Target, a bacterial Bro-N domain-containing protein (possibly a single domain of it): MNEQQPFEAIKNRDEAGREYWSARALAKLLEYSEYRHFNPVIIKATEACANSGHAISDHFEEILAMVQIGSGAQRELKDIKLSRYACYLVVQNGDPSKPVIAAGQTYFALQTRRQGFLLRRKVFSS

Starting design, a 73-residue minibinder: MSEELKKAIEEARGDPDLASELATLAYIEYVKAKGKDKELIERARDLIMNGVTEETKEAAVEVAIEIYEALNQ

Structure prediction before any mutation:
Amino acid sequence: MNEQQPFEAIKNRDEAGREYWSARALAKLLEYSEYRHFNPVIIKATEACANSGHAISDHFEEILAMVQIGSGAQRELKDIKLSRYACYLVVQNGDPSKPVIAAGQTYFALQTRRQGFLLRRKVFSS
Amino acid sequence: MSEELKKAIEEARGDPDLASELATLAYIEYVKAKGKDKELIERARDLIMNGVTEETKEAAVEVAIEIYEALNQ
Repeated sequence: MNEQQPFEAIKNRDEAGREYWSARALAKLLEYSEYRHFNPVIIKATEACANSGHAISDHFEEILAMVQIGSGAQRELKDIKLSRYACYLVVQNGDPSKPVIAAGQTYFALQTRRQGFLLRRKVFSS
Repeated sequence: MSEELKKAIEEARGDPDLASELATLAYIEYVKAKGKDKELIERARDLIMNGVTEETKEAAVEVAIEIYEALNQ
């Protein structure tokens, strides 16, 4: 029985077929009640990306999204298209006590071709 | 500074969520451009990391304006 990962459920693909995740959708999945509380995590991930020598423009792309604001009205707000690597950096900078952060760390690492290593550990633990 | 950005700035003055987003996006652009003004970096970072409120929303907008102006030089 395959358990559907919620991170996979919010994955998108651009016109070139490249995977991306909406920062707003990811924040909601990671249990940030207000998006502005996720902005510190985005900054830390951006800094980590720059410090690792990766081009920020390859991993964080500003886009526009329609969102519901506190008054209930809809408004066009900025969002960010996050690459898989950016999402990995985001979950590495999240609250480690949250189980959803650990699930995100596993999901984004598993999709980077090290699934066999993680599978061997799961086999022994089940 | 584009007309789109000017509109976003004016909307953000009255809304701490929009102000936080504007400052965050400006900060990302500044880091991308390898901006070197340490005082500007630290001020923007502090505002975002502490969480933008009704009391700090205009400071967040102002730091975003300063960043975008620095990026246009």

The site centers on a helical face of the target that carries Arg36, Asn39, Pro40, Ile43, Thr46 and Glu47. It extends to Ile56 and to strands bearing Phe60, Glu62, Arg75, Lys78 and Ile80, so nonpolar side chains lie among charges of both signs. The binder meets this surface mainly with its second and third helices.

Every gain or loss described here is a computational estimate, as is every structure; none is measured. Each variant adds mutations to the working design, the best binder up to that point.

## Variant 1: Asp17Gln and Val31Leu

The predicted verdict on Asp17Gln with Val31Leu is a gain. Both sit in helix 2. Asp17 forms a salt bridge with target Arg36 but lies near the negative target Glu34; neutral Gln17 rests against Arg36 and may relieve that repulsion. Leu31 keeps valine's contact with target Ile56 but loses Thr46. Elsewhere, binder Lys32 gains a hydrogen bond to the backbone of target Phe60, and binder Glu21 trades one to the backbone of target Lys78 for contact with target Tyr35. Both mutations carry forward, though their contributions cannot be separated.

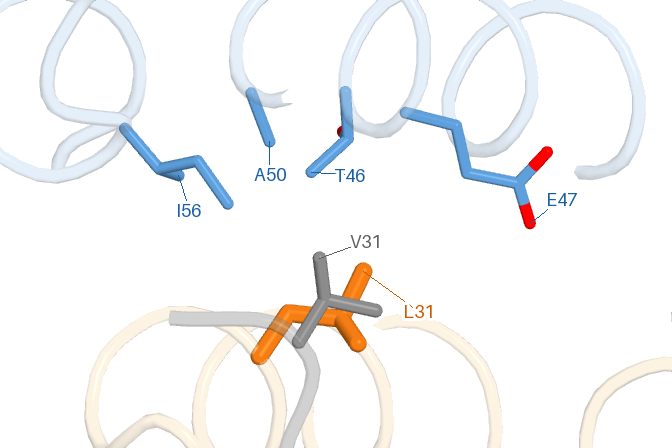
Val31Leu, with the old side chain in gray, the new one in orange, and target Thr46, Glu47, Ala50 and Ile56 in blue. Here and below, any dashes link polar atoms that lie close in one sampled model; a bond that most other predictions lack is treated as absent in the text.

## Variant 2: Ser20Tyr and Val52Trp

The computed binding call for Ser20Tyr with Val52Trp is a large loss. In helix 2, Ser20 hydrogen-bonds to target Asn39, while Tyr20 does so through its backbone. In a binder loop, Trp52 lies against target Arg36, which valine only grazes. The added contact does not rescue the pair, perhaps because one or both rings are too bulky here.

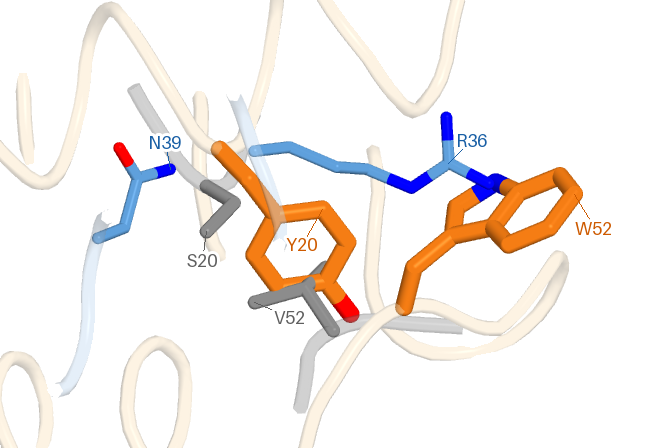
Ser20Tyr and Val52Trp beside target Arg36 and Asn39.

## Variant 3: Ser20Phe and Ile48Phe

Relative to the working design, Ser20Phe with Ile48Phe greatly weakens the predicted association. Phenylalanine lacks the hydroxyl that Ser20 can offer target Asn39, and it is larger than Ile48, which fits against target Asn39 and Ile43 from helix 3. Crowding is plausible, but the variant cannot be placed reliably on the target.

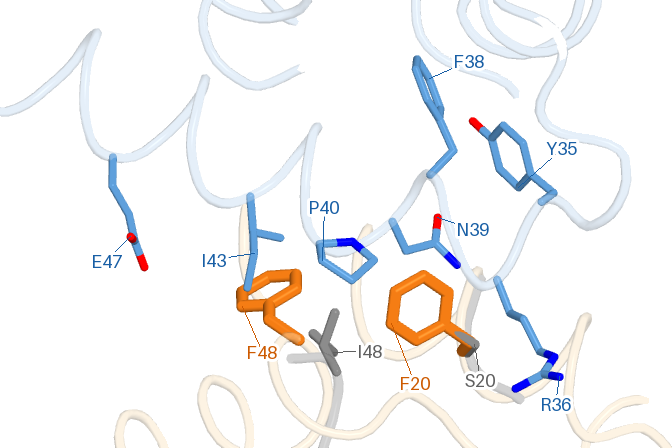
Ser20Phe and Ile48Phe overlaid on the working design's pose, near target Arg36, Asn39, Pro40 and Ile43.

## Variant 4: Ser20Tyr and Met49Val

Ser20Tyr with Met49Val is expected to leave the binder holding the target far less tightly. Tyrosine again replaces the small partner of target Asn39, while valine shortens a helix 3 side chain that reaches target Pro40, Ile43 and Lys44. No dependable arrangement emerges. An aromatic ring at position 20 is a recurring suspect, though always paired with another mutation.

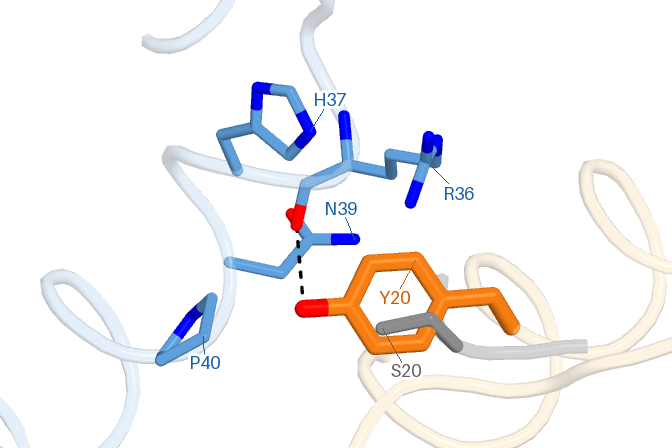
Ser20Tyr with target Arg36, His37, Asn39 and Pro40.

## Variant 5: Gln17Val and Lys32Arg

Gln17Val with Lys32Arg makes the design bind much worse in the prediction. Gln17 lies against target Arg36, and Lys32 contacts target Ile56 and Ser57 while bonding to the Phe60 backbone. Valine is shorter and less suited to a helix, and arginine keeps the charge but alters its geometry. Either could matter; the modeled complex is too uncertain to tell.

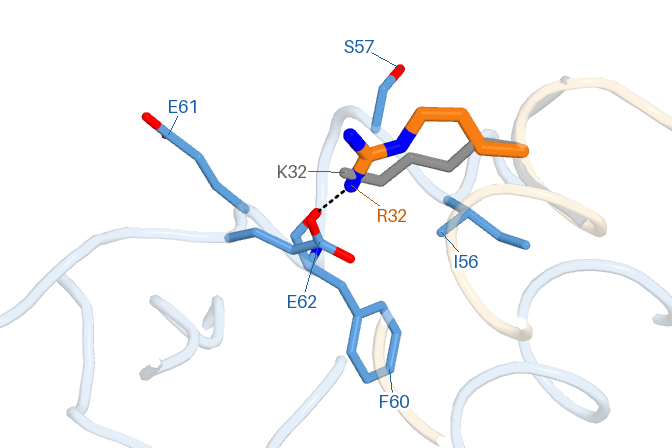
Lys32Arg near target Ile56, Ser57, Phe60 and Glu62.

## Variant 6: Ala23Leu and Met49Leu

When Ala23Leu and Met49Leu are modeled, the complex is stabilized. Leu49 keeps methionine's contacts with target Pro40 and Ile43 and gives up Lys44. Position 23, in helix 2, has no consistent target contact before or after. The contacts do not explain the gain, although leucine may suit the nonpolar patch or firm up the binder itself. Both mutations join the working design.

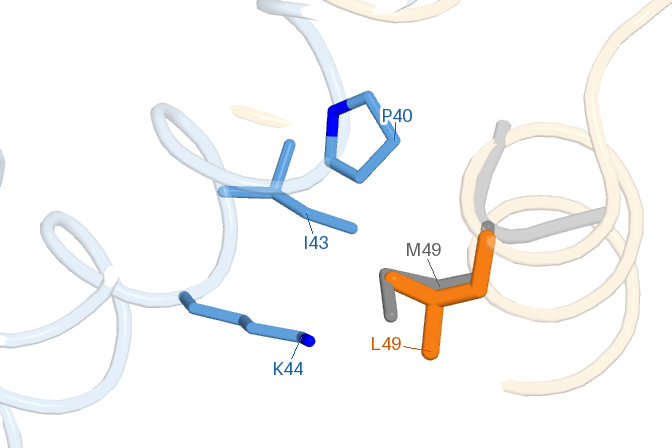
Met49Leu beside target Pro40, Ile43 and Lys44.

## Variant 7: Ser20Ala and Ile28Tyr

For Ser20Ala with Ile28Tyr, the computed verdict is a large loss. Alanine removes the hydroxyl next to target Asn39, and tyrosine puts a large ring where Ile28, in helix 2, meets target Thr46. With no trustworthy placement of the binder, a lost hydrogen bond and crowding both remain possible causes.

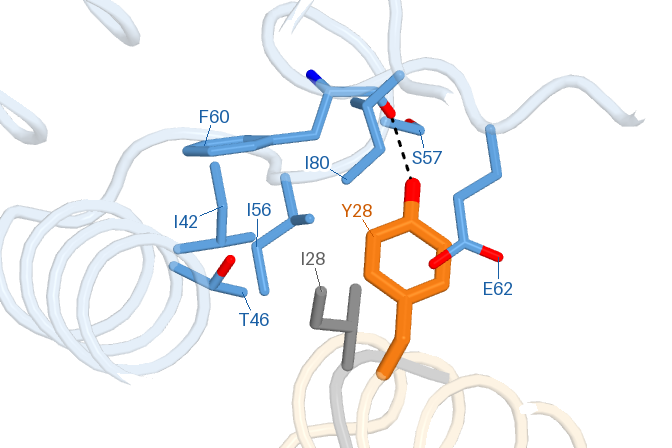
Ile28Tyr among target Ile42, Thr46, Ile56, Phe60 and Ile80.

## Variant 8: Gln17Asp and Leu25Val

The binding prediction for Gln17Asp with Leu25Val is a loss. Asp17 restores the salt bridge to target Arg36, along with the like charge near Glu34. In helix 2, Leu25 touches target Glu62, Lys78 and Ile80, but the shorter valine misses Ile80. Binder Glu21 also loses target Tyr35, and the backbone of binder Val52 loses a hydrogen bond to target Arg36. The regained salt bridge apparently cannot offset these changes.

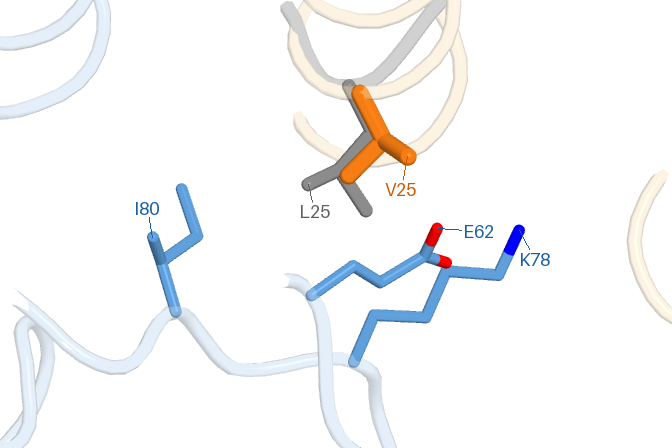
Leu25Val with target Glu62, Lys78 and Ile80.

## Variant 9: Glu21Leu and Ile28Arg

Compared with the working design, Glu21Leu with Ile28Arg sharply weakens the modeled association. Leucine cannot keep the salt bridge from Glu21, in helix 2, to target Arg24. Arginine brings a long, charged side chain to the largely nonpolar surroundings of target Thr46, which may be costly. The new contacts cannot be read with confidence.

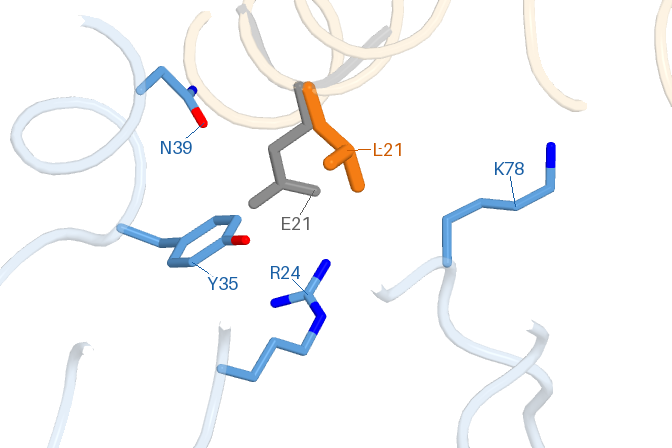
Glu21Leu superimposed on the working design's pose, with target Arg24, Tyr35, Asn39 and Lys78.

## Variant 10: Tyr27Gln

Tyr27Gln is predicted to leave the binder attached far less tightly. From helix 2, Tyr27 lies against target Ile43 and hydrogen-bonds to target Glu47. Glutamine retains only the Ile43 contact. Binder Thr24 picks up target Ile43, but binder Leu49 loses it, and binder Ile28 loses target Thr46. Tyrosine seems to supply both the reach to Glu47 and a shape that seats its neighbors.

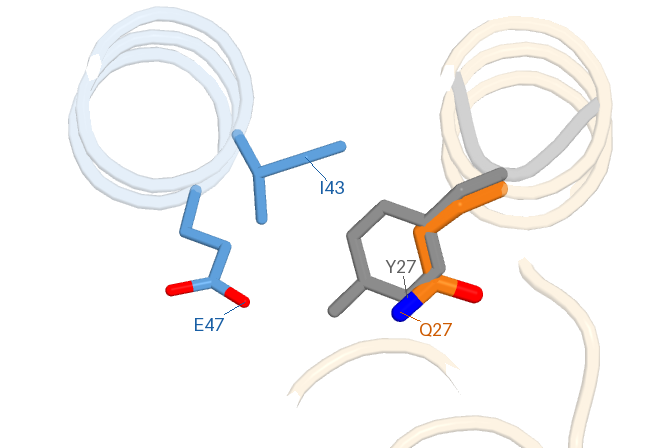
Tyr27Gln beside target Ile43 and Glu47.

## Variant 11: Thr24Trp and Arg45Met

Thr24Trp with Arg45Met makes computed binding much worse. Thr24, in helix 2, sits against target Asn39, where tryptophan may not fit. Arg45, in helix 3, forms a salt bridge with target Glu47 that uncharged methionine cannot make. The variant has no well-defined position on the target, so neither explanation is confirmed.

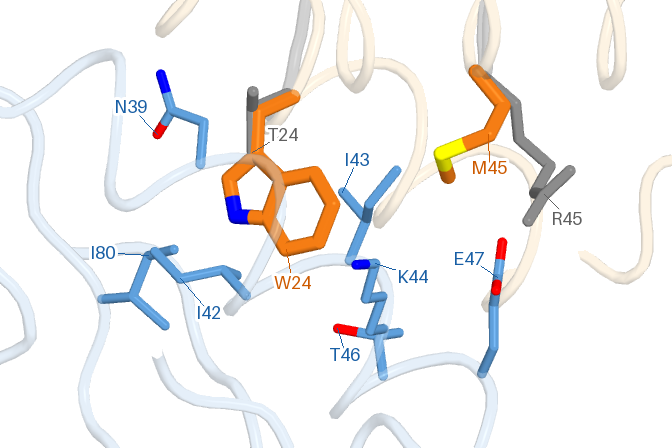
Thr24Trp and Arg45Met overlaid on the working design's pose, near target Asn39, Ile43 and Glu47.

## Variant 12: Leu25Asp

Modeling Leu25Asp strongly destabilizes the complex. Leucine's packing against target Glu62, Lys78 and Ile80 disappears, and aspartate sets a negative charge close to Glu62. Lost nonpolar contact and added repulsion probably both contribute, consistent with the milder loss in the variant containing Val25.

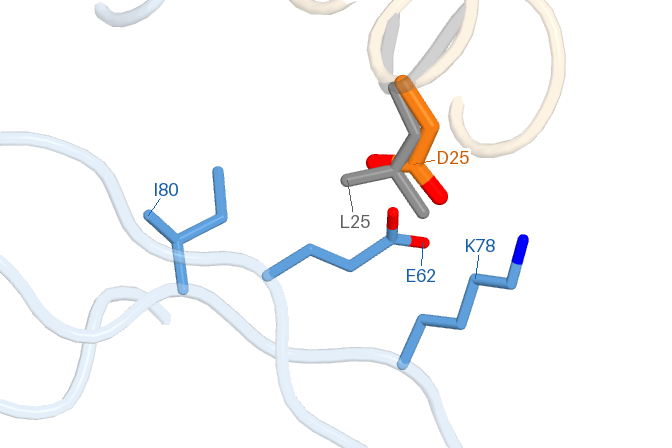
Leu25Asp near target Glu62, Lys78 and Ile80.

## Variant 13: Leu31Phe and Lys32Met

The modeled verdict on Leu31Phe with Lys32Met is a large loss. Phe31 adds target Thr46, Glu47 and Ala50 to leucine's contact with Ile56. Met32 still touches target Ile56 and Ser57 but lacks lysine's charge and its hydrogen bond to the Phe60 backbone. That bond may be worth more than the extra packing, or the ring may fit poorly.

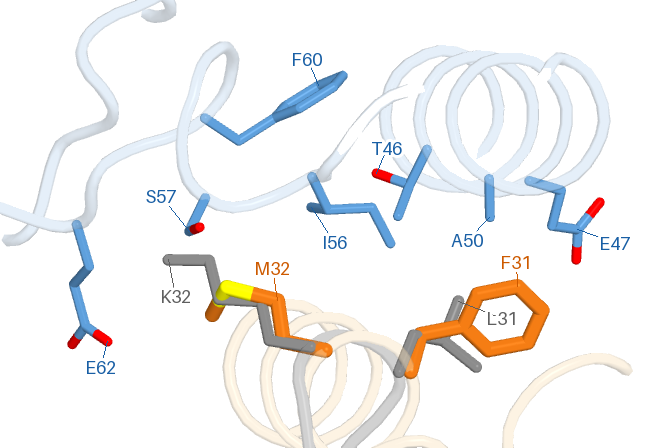
Leu31Phe and Lys32Met with target Thr46, Glu47, Ala50, Ile56, Ser57 and Phe60.

## Variant 14: Ile28Trp and Ile48Glu

The computed call for Ile28Trp with Ile48Glu is a steep loss in binding. Tryptophan adds bulk where Ile28 meets target Thr46. Glutamate puts a charge where Ile48 covers target Asn39, Pro40 and Ile43, a mostly nonpolar patch. Both are plausible mismatches, though no reliable complex is available to show them.

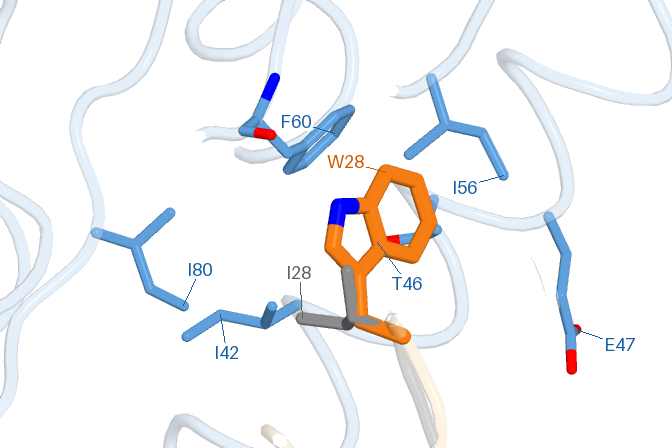
Ile28Trp laid over the working design's pose, among target Ile42, Thr46, Ile56, Phe60 and Ile80.

## Variant 15: Glu21Lys and Leu49Phe

Against the working design, Glu21Lys with Leu49Phe greatly weakens the predicted association. Glu21 pairs with target Arg24 and touches Tyr35, so a lysine could turn attraction into repulsion. Phenylalanine may also be too large for leucine's place on target Pro40 and Ile43. Where this variant would sit is unresolved.

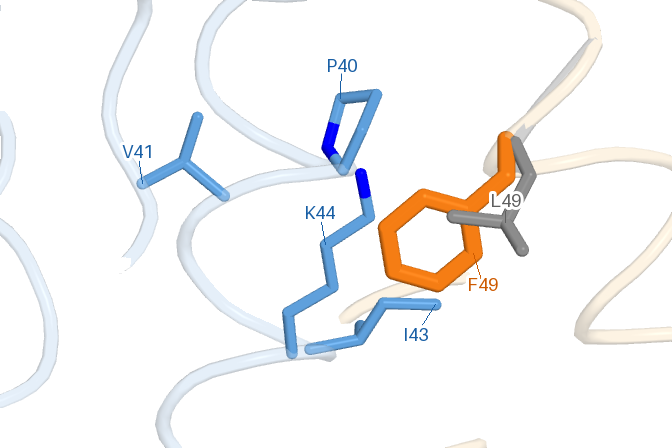
Leu49Phe superimposed on the working design's pose, beside target Pro40, Val41, Ile43 and Lys44.

## Variant 16: Tyr27Met and Ile48Met

Tyr27Met with Ile48Met is expected to leave binding far looser. Both methionines touch target Ile43, but position 27 loses its hydrogen bond to target Glu47, and position 48 loses target Asn39 and Pro40. Binder Leu25, Arg45 and Leu49 lose packing against target Lys78, Glu47 and Pro40, respectively. New contacts, from binder Leu5 to target Leu64 and binder Leu18 to target Met66 and Glu76, suggest a shift that does not compensate.

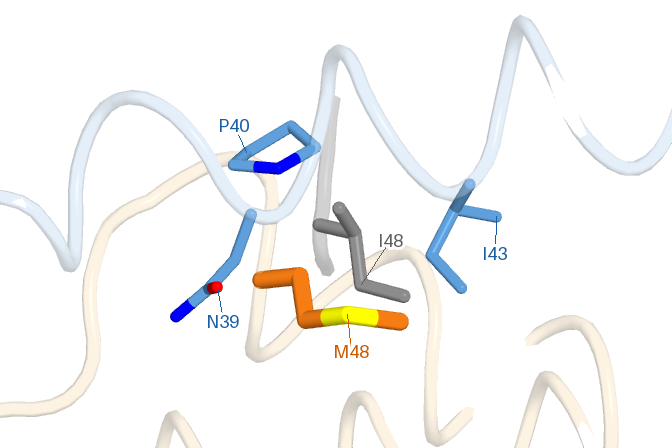
Ile48Met with target Asn39, Pro40 and Ile43.

## Variant 17: Tyr27Leu

Tyr27Leu makes predicted binding much worse. Leucine keeps the contact with target Ile43 but cannot hydrogen-bond to Glu47. Binder Thr24 again gains target Ile43 as binder Leu49 loses it, and the backbone bond from binder Val52 to target Arg36 disappears. Glutamine, methionine and leucine all touch Ile43 and lack the Glu47 bond, suggesting that packing alone cannot replace tyrosine.

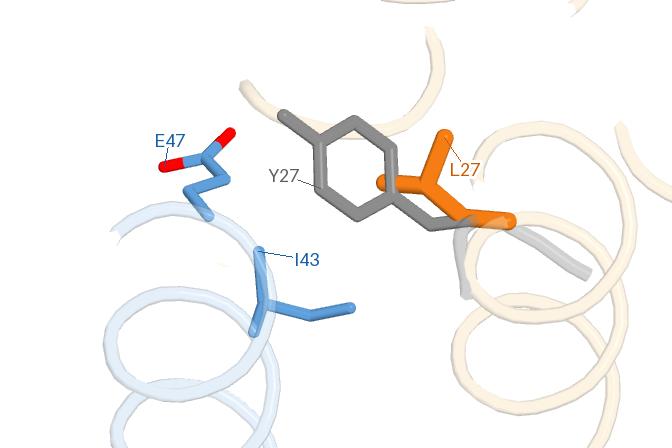
Tyr27Leu near target Ile43 and Glu47.

## Variant 18: Glu21Ser

When Glu21Ser is modeled, the complex becomes more stable. Serine gives up the salt bridge to target Arg24 and the packing against Tyr35, only brushing those residues and Asn39. Meanwhile, binder Gln17 gains a hydrogen bond to the backbone of target Arg36. A small polar residue may let helix 2 settle better, or avoid the cost of partly burying a charge. Ser21 enters the working design.

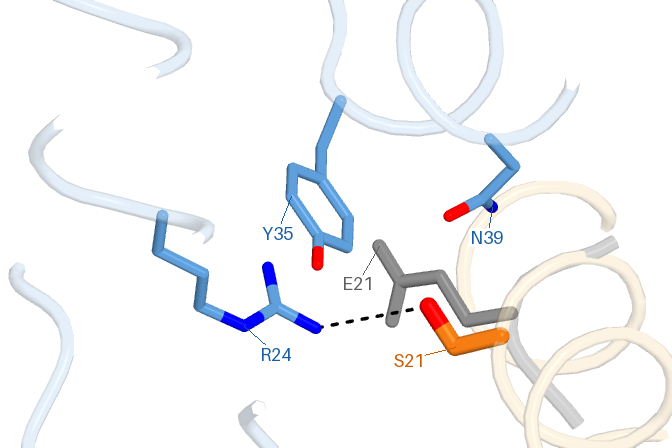
Glu21Ser beside target Arg24, Tyr35 and Asn39.

## Variant 19: Glu11Ile and Ile28Asn

The predicted verdict on Glu11Ile with Ile28Asn is a large loss. Isoleucine cannot keep the salt bridge between Glu11, in helix 1, and target Arg75. Asparagine puts a polar amide in place of the hydrocarbon against target Thr46. The binder finds no convincing placement, and either mutation could be responsible.

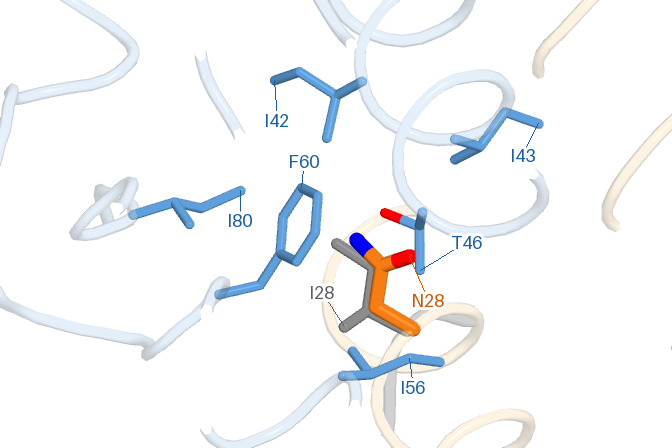
Ile28Asn overlaid on the working design's pose, with target Ile42, Thr46, Ile56, Phe60 and Ile80.

## The resulting design

The best design overall is variant 18: MSEELKKAIEEARGDPQLASSLLTLAYIEYLKAKGKDKELIERARDLILNGVTEETKEAAVEVAIEIYEALNQ

It carries Asp17Gln, Glu21Ser, Ala23Leu, Val31Leu and Met49Leu. It is predicted to bind far better than the starting design, and its interface is modeled with confidence.

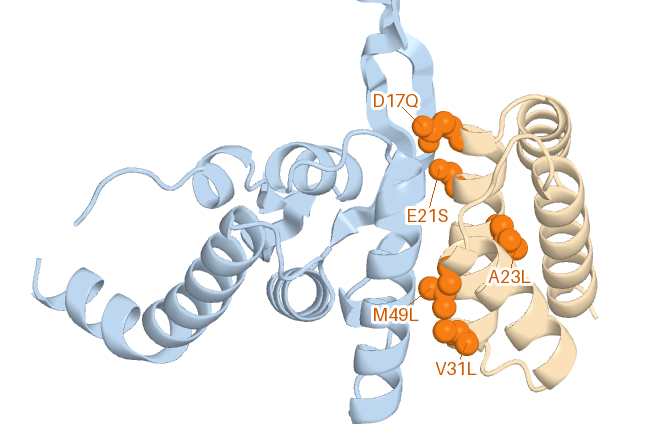
The whole final complex, with the target in pale blue, the binder in pale orange and the side chains that differ from the start as orange spheres.

## What this target wants

The predictions favor a nonpolar center supported by well-placed polar groups. Single mutations give the clearest evidence: binder position 27 prefers tyrosine, spanning target Ile43 and Glu47; position 25 prefers leucine, which reaches target Ile80; and position 21 does better with a small serine than with a salt-bridging glutamate.

Paired mutations give less certain support for the rest. They favor medium-sized aliphatic side chains, with binder Ile28 on target Thr46 and binder Ile48 and Leu49 on target Pro40 and Ile43. Small polar Ser20 and Thr24 suit target Asn39, and neutral Gln17 hydrogen-bonds to both target Glu34 and the Arg36 backbone. Binder Lys32 bonds to the backbone of target Phe60, while binder Arg45 and Glu11 form salt bridges with target Glu47 and Arg75, respectively.

The predictions argue against a negative charge at binder position 25 and against giving up Tyr27. More tentatively, they disfavor aromatic bulk at positions 20, 24, 28, 31, 48 and 49, and polar or charged replacements at 28 and 48. On this surface they favor compact side chains that preserve the hydrogen bonds to target Asn39, Glu47 and Phe60 over larger ones that merely touch more of the target.